# Editing an antibody against a bacterial ribosome-associated protein

The target, a bacterial ribosome-associated protein: MQTFHLDNHPHVELCDLLKLQGWCDSGAQAKNLIADGQVKVDGVIDTRKRAKIVAGQVVDFAGQQARVVA

The starting antibody Fv: VH: QVQLQQPGAELVQPGTSVRLSCKASGYTFTSHPMHWVKQRPGQGLEWIGEIKPKDGKTNYNEKFKTKATLTVDKSSSTAYMQLSSLTSEDSAVYYCTRSDPFKQQHEYWGQGTLVTVSA VL: DIQMTQSPASLSASVGETVTITCRASGNNGQDIAWYQQKQGKSPQLLVYNLDDLEDGVPSRFSGSESGTQYSLKINSLQPEDFGSYYCQHLKNGLYTFGSGTKLELK

Predicted starting complex, target first:
Amino acid sequence: MQTFHLDNHPHVELCDLLKLQGWCDSGAQAKNLIADGQVKVDGVIDTRKRAKIVAGQVVDFAGQQARVVA
Amino acid sequence: QVQLQQPGAELVQPGTSVRLSCKASGYTFTSHPMHWVKQRPGQGLEWIGEIKPKDGKTNYNEKFKTKATLTVDKSSSTAYMQLSSLTSEDSAVYYCTRSDPFKQQHEYWGQGTLVTVSA
Amino acid sequence: DIQMTQSPASLSASVGETVTITCRASGNNGQDIAWYQQKQGKSPQLLVYNLDDLEDGVPSRFSGSESGTQYSLKINSLQPEDFGSYYCQHLKNGLYTFGSGTKLELK
């Protein structure tokens, strides 16, 4: 379980989170992976490229997990 | 509101150094990287580098690695860029610009400082 | 490392026309592309990031797209306030590269 810190920000967009975690190479690539149904938020597939992810949520991609924290 | 304040102009002599300032207000200074961008008259934009105010870590465009030195003063929320060994090629407008750490794009810009390396 | 070739270098168009500005990356792969507008005598402003996402407050007549290594900014139904210079920007591995720029003149 990796951790993503919001550091005084209210949320992170799902595509930016994938890029920042190093799970893909770009925000554009992240958006394609999300639209293709390869990403889960709190155990549920989420195809919203710009989904606002807040503290307490867990994002899954390709066997990798990250918990978003304040 | 986010503001990045820069002096309007600096007139300097060849072979000297100059330190440009960028005073940030309207946000937590340590929460966003600060970048510097060069624009020569009638020409395009060149990224110089960035500094993370939280720990002072820098990342430079290789072209500018020996020309520019980026620093911050957290107590005054001010970013600095020192340009060394000035030549006429350094005459340009220099912008400071704040990036969003998640988008990694330049959302707020200073008004720029026109540096003129005189004759 | 990555060069951004932007075309055309300048462009004249009338209000109400649709224009496309292109940017081509050398040594391509999954690039983060942004577009900036710089009006005469002003600082640059972000228009588009992550290829095709509009920055808040940017009119929907602006759109970004890609085809292979070519990236495009399309402006539908030009308005008088759209004249100025446009720059693409590439981001990879923490390094930012601006394109050569396109000057859009309204005629």

Residues are numbered sequentially along each chain. All structures and binding outcomes here were computed, and none was measured experimentally.

The site had two parts. Heavy-chain Phe102, in CDR-H3, lay against the target's Phe4, Leu6, His9, Val12 and Leu20, with neighboring Pro101 also on His9. The light chain covered a polar, helical patch, where its Asp32 paired with target Lys19, its Asp52 with target Lys31, and its Asp53 with target Lys31 and Arg50. Each mutant was built on the running best and compared with it.

Mutant 1. Heavy-chain Asp100 to Glu and Phe102 to Leu ranked far lower. Glu100 gained a hydrogen bond to target His9, but Leu102 no longer reached target Leu6. The smaller side chain probably filled this greasy patch less well.

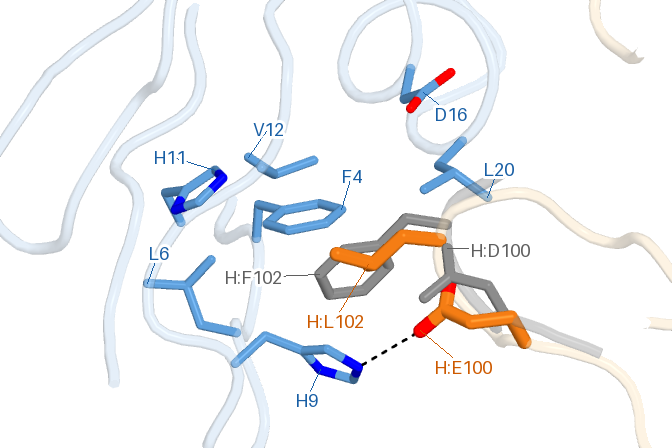
Heavy-chain Phe102 to Leu and Asp100 to Glu near target Leu6 and His9, with old side chains gray, new ones orange and target residues blue. These views use one predicted model apiece and draw its polar contacts as dashes; the text follows the consensus of the predictions, so the two can differ.

Mutant 2. Heavy-chain Phe102 to Ser, with light-chain Gly30 to Leu, Asp53 to Gly and Leu91 to His, was strongly disfavored by the calculation. No reliable pose emerged, plausibly because an aromatic ring and a salt-bridging acid disappeared together.

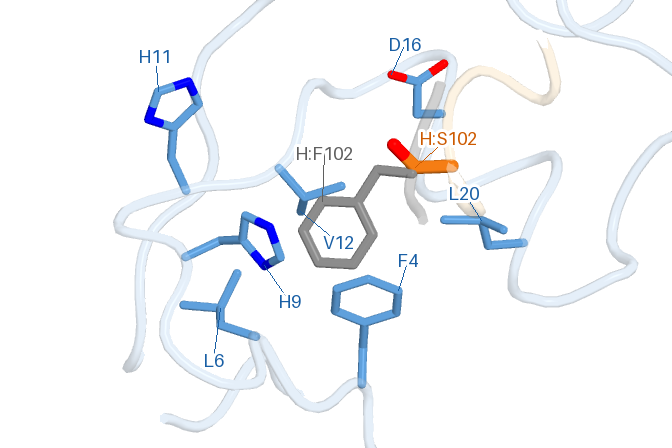
Heavy-chain Phe102 to Ser near target Phe4, Leu6 and Leu20.

Mutant 3. Heavy-chain Ser31 to Thr, Asp100 to Ile and Pro101 to Gly, with light-chain Gly30 to Asn, gave a much poorer predicted binder. Gly101 only grazed target His9, and light-chain Asp32 lost its hydrogen bond to the backbone of target Gly27. Trading rigid proline for glycine may have loosened CDR-H3.

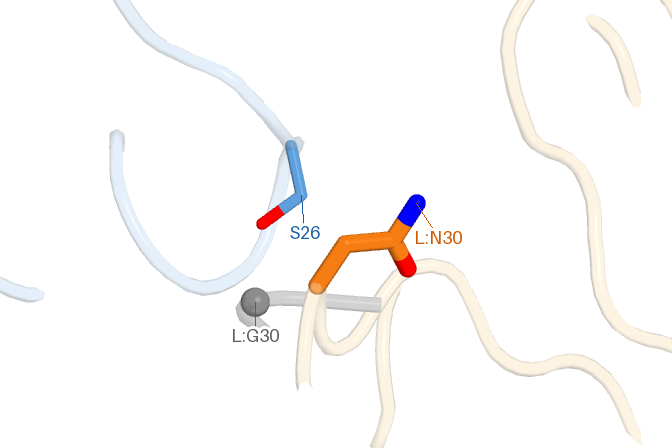
Light-chain Gly30 to Asn beside target Ser26.

Mutant 4. Heavy-chain Phe102 to Leu and light-chain Asp53 to Tyr were predicted to diminish binding sharply. Leu102 missed target Phe4 and Leu6. Tyr53 rested against target Cys15, Lys31 and Arg50, but a neutral ring could not replace two salt bridges.

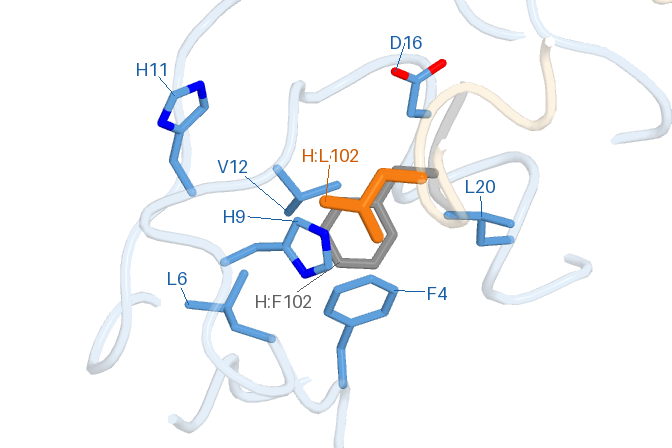
Heavy-chain Phe102 to Leu near target Phe4, Leu6 and Val12.

Mutant 5. For heavy-chain Phe102 to His and Lys103 to Asp, with light-chain Asp32 to Glu and Asp53 to Leu, the predicted effect was strongly negative. The antibody could not be placed with confidence. Both halves of the interface had changed, leaving the cause unclear.

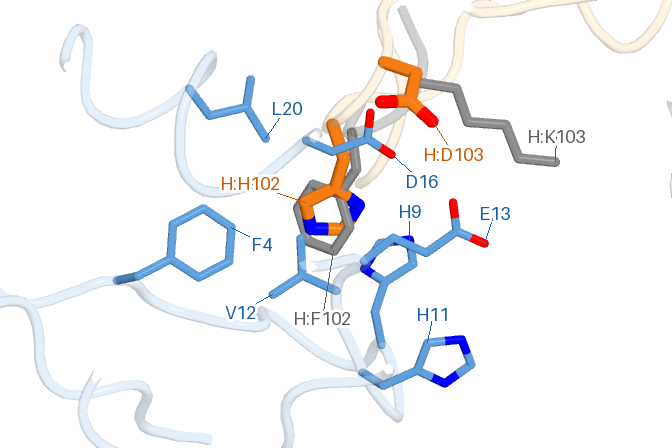
Heavy-chain Phe102 to His and Lys103 to Asp, overlaid on the earlier pose near target Val12, Glu13 and Asp16.

Mutant 6. Heavy-chain Lys103 to Pro and Glu107 to Asp, with light-chain Gly30 to Asn, ranked much lower. The pose became uncertain, although Lys103 had only brushed target Asp16. Proline restricts the backbone and may have distorted the loop beside heavy-chain Phe102.

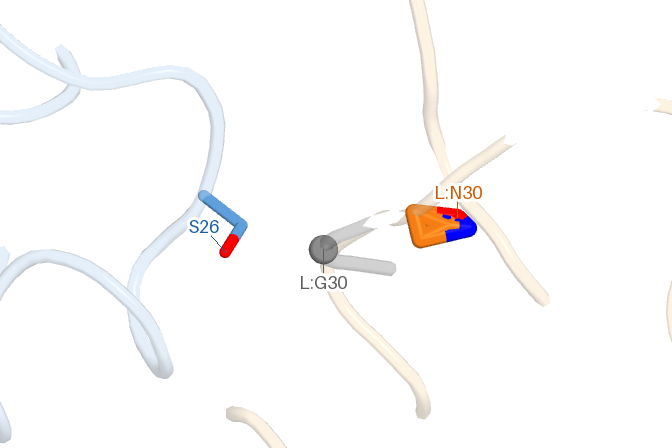
Light-chain Gly30 to Asn near target Ser26.

Mutant 7. Light-chain Gly30 to Asn and Leu51 to Asn ranked higher and became the running best. Asn30 kept the backbone hydrogen bond to target Ser26, while Asn51 eased away from target Ala28. Light-chain Asp32 gained a hydrogen bond to that alanine's backbone but lost its packing on target Lys19, and light-chain Asn50 let go of target Asp16. The acid may have found a better seat at the start of the helix, where backbone NH groups welcome negative charge.

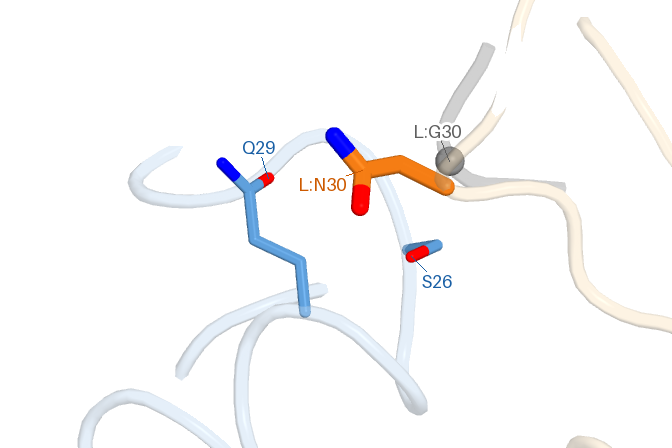
Light-chain Gly30 to Asn with target Ser26 and Gln29.

Mutant 8. Heavy-chain Pro101 to Asp and light-chain Asp52 to Ser made a far poorer predicted binder. Asp101 left target His9, and Ser52 offered target Lys31 a hydrogen bond in place of a salt bridge. A new hydrogen bond from heavy-chain Asp100 to His9 evidently did not compensate.

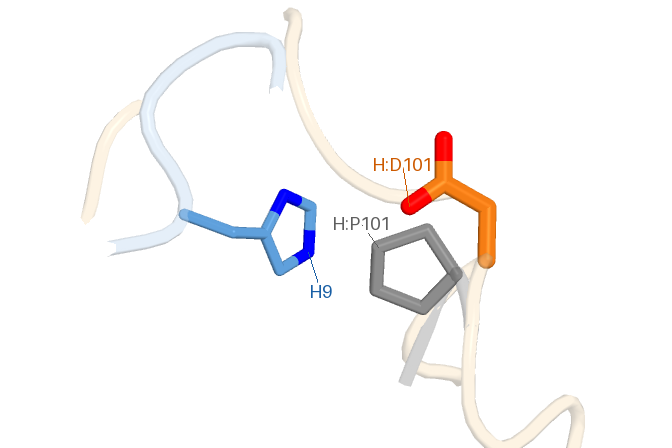
Heavy-chain Pro101 to Asp beside target His9.

Mutant 9. The calculation heavily disfavored heavy-chain Phe102 to Leu with light-chain Asn51 to Asp. Leucine again fell short of target Phe4 and Leu6. Asp51 made little contact, while light-chain Asp53 ended up near target Glu13, a potentially repulsive pairing.

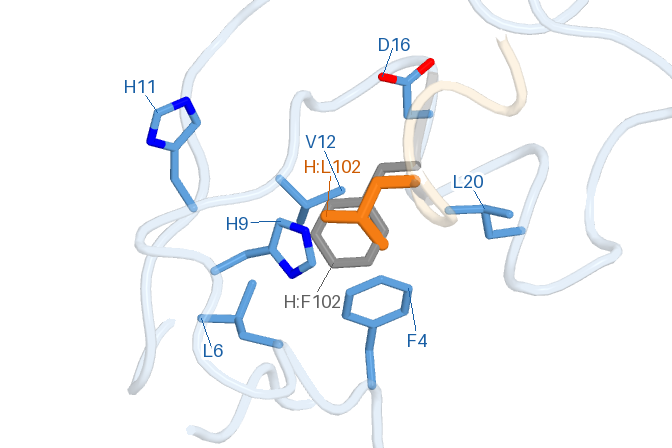
Heavy-chain Phe102 to Leu near target Phe4, Leu6 and Leu20.

Mutant 10. Heavy-chain Phe102 to Val, with light-chain Gln31 to Asn and Tyr49 to Gly, had a large negative predicted effect. Val102 sat against target Asp16 and Leu20, abandoning most of the hydrophobic patch, and framework Tyr49's hydrogen bond to target Arg50 vanished. Heavy-chain Lys103 gained salt bridges to target Glu13 and Asp16, apparently too little in exchange.

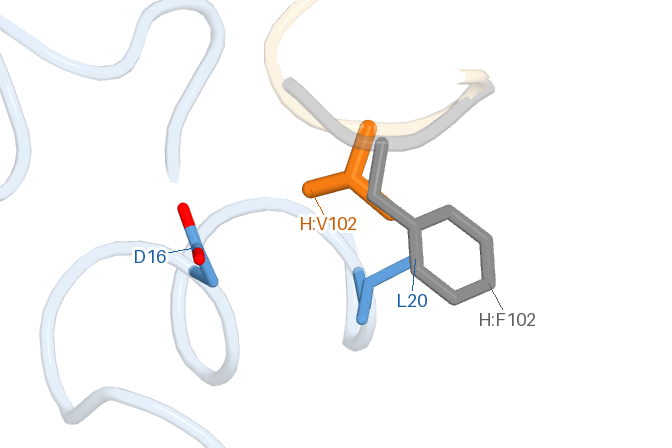
Heavy-chain Phe102 to Val near target Asp16 and Leu20, with the old binder overlaid on the new pose.

Mutant 11. Heavy-chain Gln105 to Pro, with light-chain Asn29 to Ile, Asn30 to Gly and Gln31 to Leu, ranked lower. Gly30 kept the backbone bond to target Ser26, and the other edited positions had little or no contact before or after. The contacts do not explain the drop.

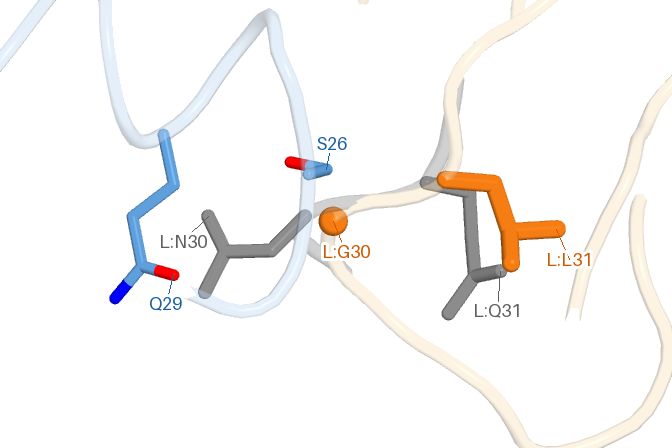
Light-chain Asn30 to Gly and Gln31 to Leu near target Ser26 and Gln29.

Mutant 12. Heavy-chain Ser31 to Arg and Pro101 to Lys, with light-chain Asp32 to Phe and Asp53 to Thr, were predicted to diminish binding greatly. No dependable pose was found. Losing the acids that faced target Lys19 and Lys31 is one likely reason, since phenylalanine and threonine cannot form salt bridges.

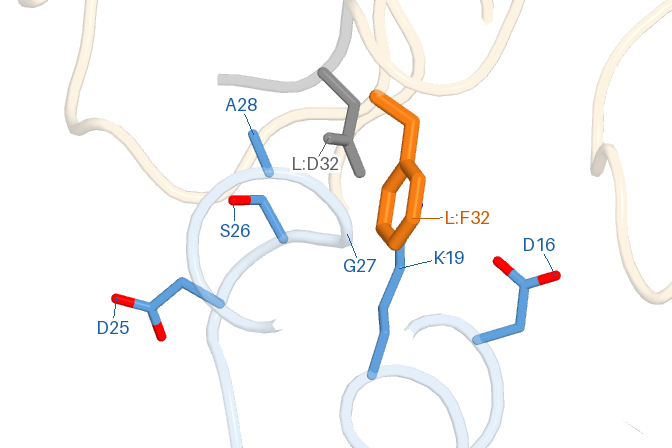
Light-chain Asp32 to Phe, overlaid on the earlier pose near target Lys19, Gly27 and Ala28.

Mutant 13. Heavy-chain Lys103 to Pro, with light-chain Asn30 to Phe and Gln31 to Ile, fell far lower in the ranking. As in mutant 6, proline at 103 came with an unresolved pose, though extra bulk near target Ser26 could also have contributed.

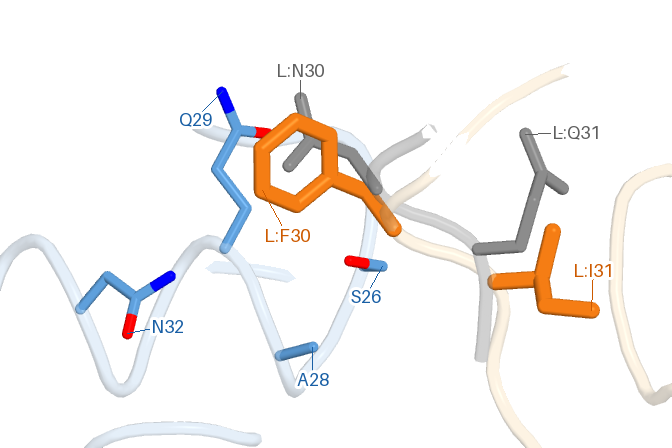
Light-chain Asn30 to Phe and Gln31 to Ile near target Ser26, Ala28 and Gln29.

Mutant 14. Heavy-chain Lys103 to Met and light-chain Leu91 to Val gave a poorer predicted binder. Met103 skimmed target Asp16 as lysine had, and Val91 lost a faint touch on target Lys19. Removing a positive charge near Asp16 may have mattered, but the contacts say little.

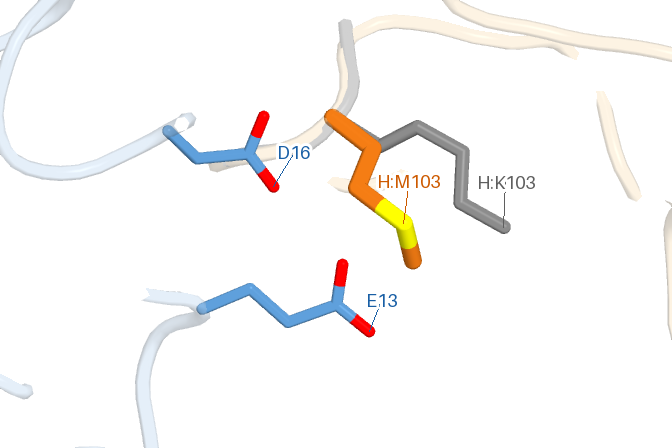
Heavy-chain Lys103 to Met near target Glu13 and Asp16.

Mutant 15. Heavy-chain His32 to Glu, Ser99 to Ala, Pro101 to Leu and Gln105 to Val were predicted to boost binding, and all were carried forward. Where His32 had hardly reached target His9, Glu32 packed against it and formed a hydrogen bond, a natural pairing of carboxylate and imidazole. Leu101 maintained the packing on His9, and heavy-chain Lys54 gained a salt bridge to target Asp7. Ala99 and Val105 made no steady contact. A firmer hold on this target loop is plausible, though no single edit can be credited.

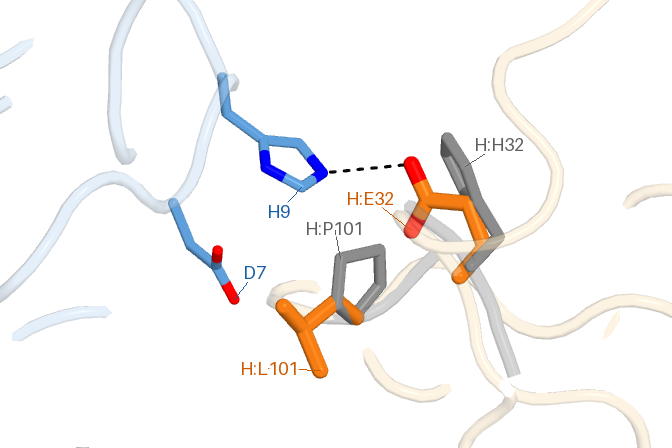
Heavy-chain Pro101 to Leu and His32 to Glu near target Asp7 and His9.

Mutant 16. Heavy-chain Glu32 to Asp, Leu101 to Ile and Lys103 to Pro, with light-chain Glu55 to Ala, were strongly disfavored by the calculation. Shorter Asp32 kept the hydrogen bond to target His9, but neither it nor Ile101 packed well there. The bridge from heavy-chain Lys54 to target Asp7 also broke. Side-chain reach and shape may matter here, although proline at 103 was again present.

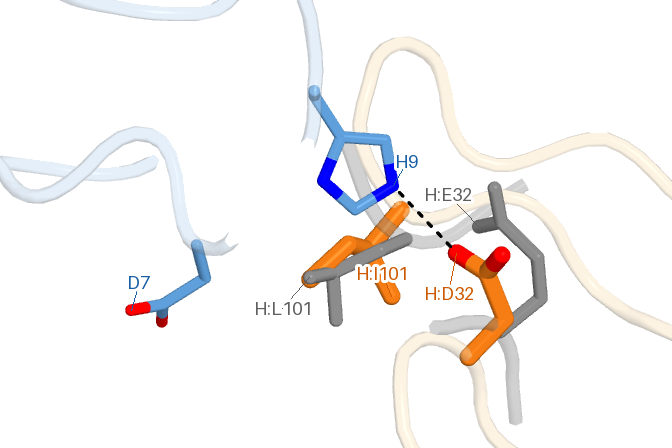
Heavy-chain Leu101 to Ile and Glu32 to Asp near target Asp7 and His9.

Mutant 17. Heavy-chain Leu101 to Asn and Phe102 to Leu, with light-chain Asp32 to Thr and Leu91 to Ile, ranked far lower. Asn101 made only glancing contact with target His9, and Leu102 lost target Leu6. Thr32 bonded to the backbone of target Asp25, giving up the Lys19 salt bridge and the bonds to Gly27 and Ala28. Both halves of the interface appeared weakened.

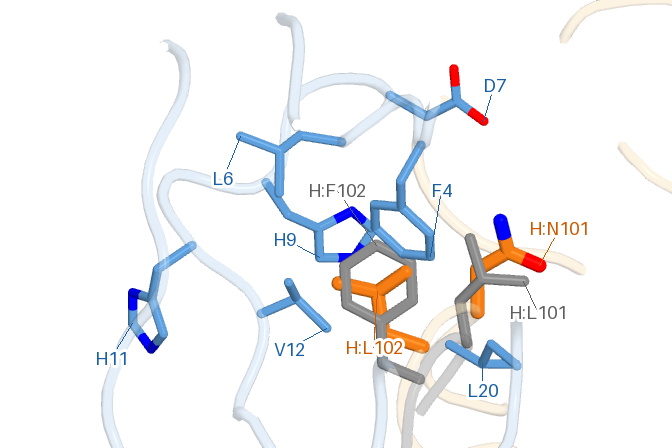
Heavy-chain Phe102 to Leu and Leu101 to Asn near target Leu6, His9 and Leu20.

Mutant 18. Heavy-chain Glu107 to Asp, with light-chain Asn29 to Glu and Gln31 to Leu, produced a better predicted binder and a new running best. None of the three made substantial contact. Light-chain Asp32 gained packing on target Gly27, while light-chain Asn30 lost its backbone bond to target Ser26. The benefit may have been indirect, as the contacts do not clearly account for it.

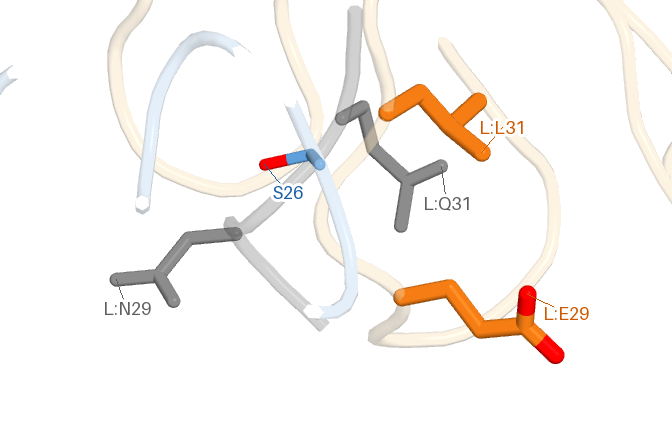
Light-chain Gln31 to Leu and Asn29 to Glu near target Ser26.

Mutant 18 was the overall best, combining its edits with those of mutants 7 and 15. It ranked far higher than the start and had a confidently predicted interface.

Its sequence: VH: QVQLQQPGAELVQPGTSVRLSCKASGYTFTSEPMHWVKQRPGQGLEWIGEIKPKDGKTNYNEKFKTKATLTVDKSSSTAYMQLSSLTSEDSAVYYCTRADLFKQVHDYWGQGTLVTVSA VL: DIQMTQSPASLSASVGETVTITCRASGNENLDIAWYQQKQGKSPQLLVYNNDDLEDGVPSRFSGSESGTQYSLKINSLQPEDFGSYYCQHLKNGLYTFGSGTKLELK

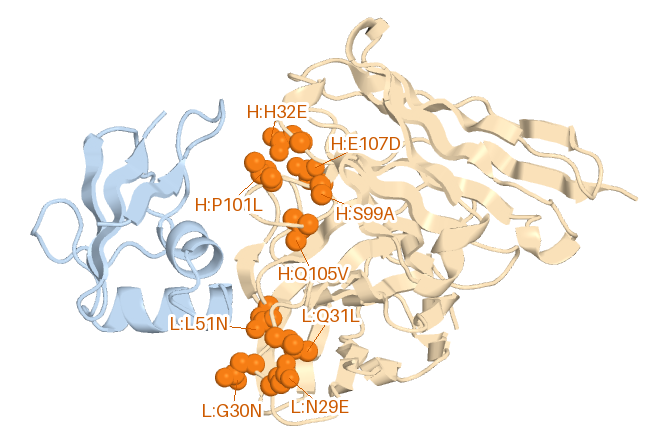
The final complex, with the target pale blue, the binder pale orange and side chains that differ from the start as orange spheres.

On the heavy chain, the predictions favored a large aromatic side chain at 102, spanning target Phe4, Leu6, His9, Val12 and Leu20. Every mutant replacing Phe102 ranked far lower, although each carried other edits too. They also favored holding target His9 with Glu32 and Leu101, alongside Lys54 paired with target Asp7.

On the light chain, they favored acids facing the target's lysines: Asp32 for Lys19 and the Gly27 and Ala28 backbone, and Asp52 and Asp53 for Lys31. Tyr49 supplied a hydrogen bond to target Arg50.

The calculations argued against shrinking heavy-chain Phe102, putting proline at heavy-chain 103, or neutralizing those light-chain acids. Extra polar contacts elsewhere did not rescue mutants that gave up this hydrophobic packing or charge pairing.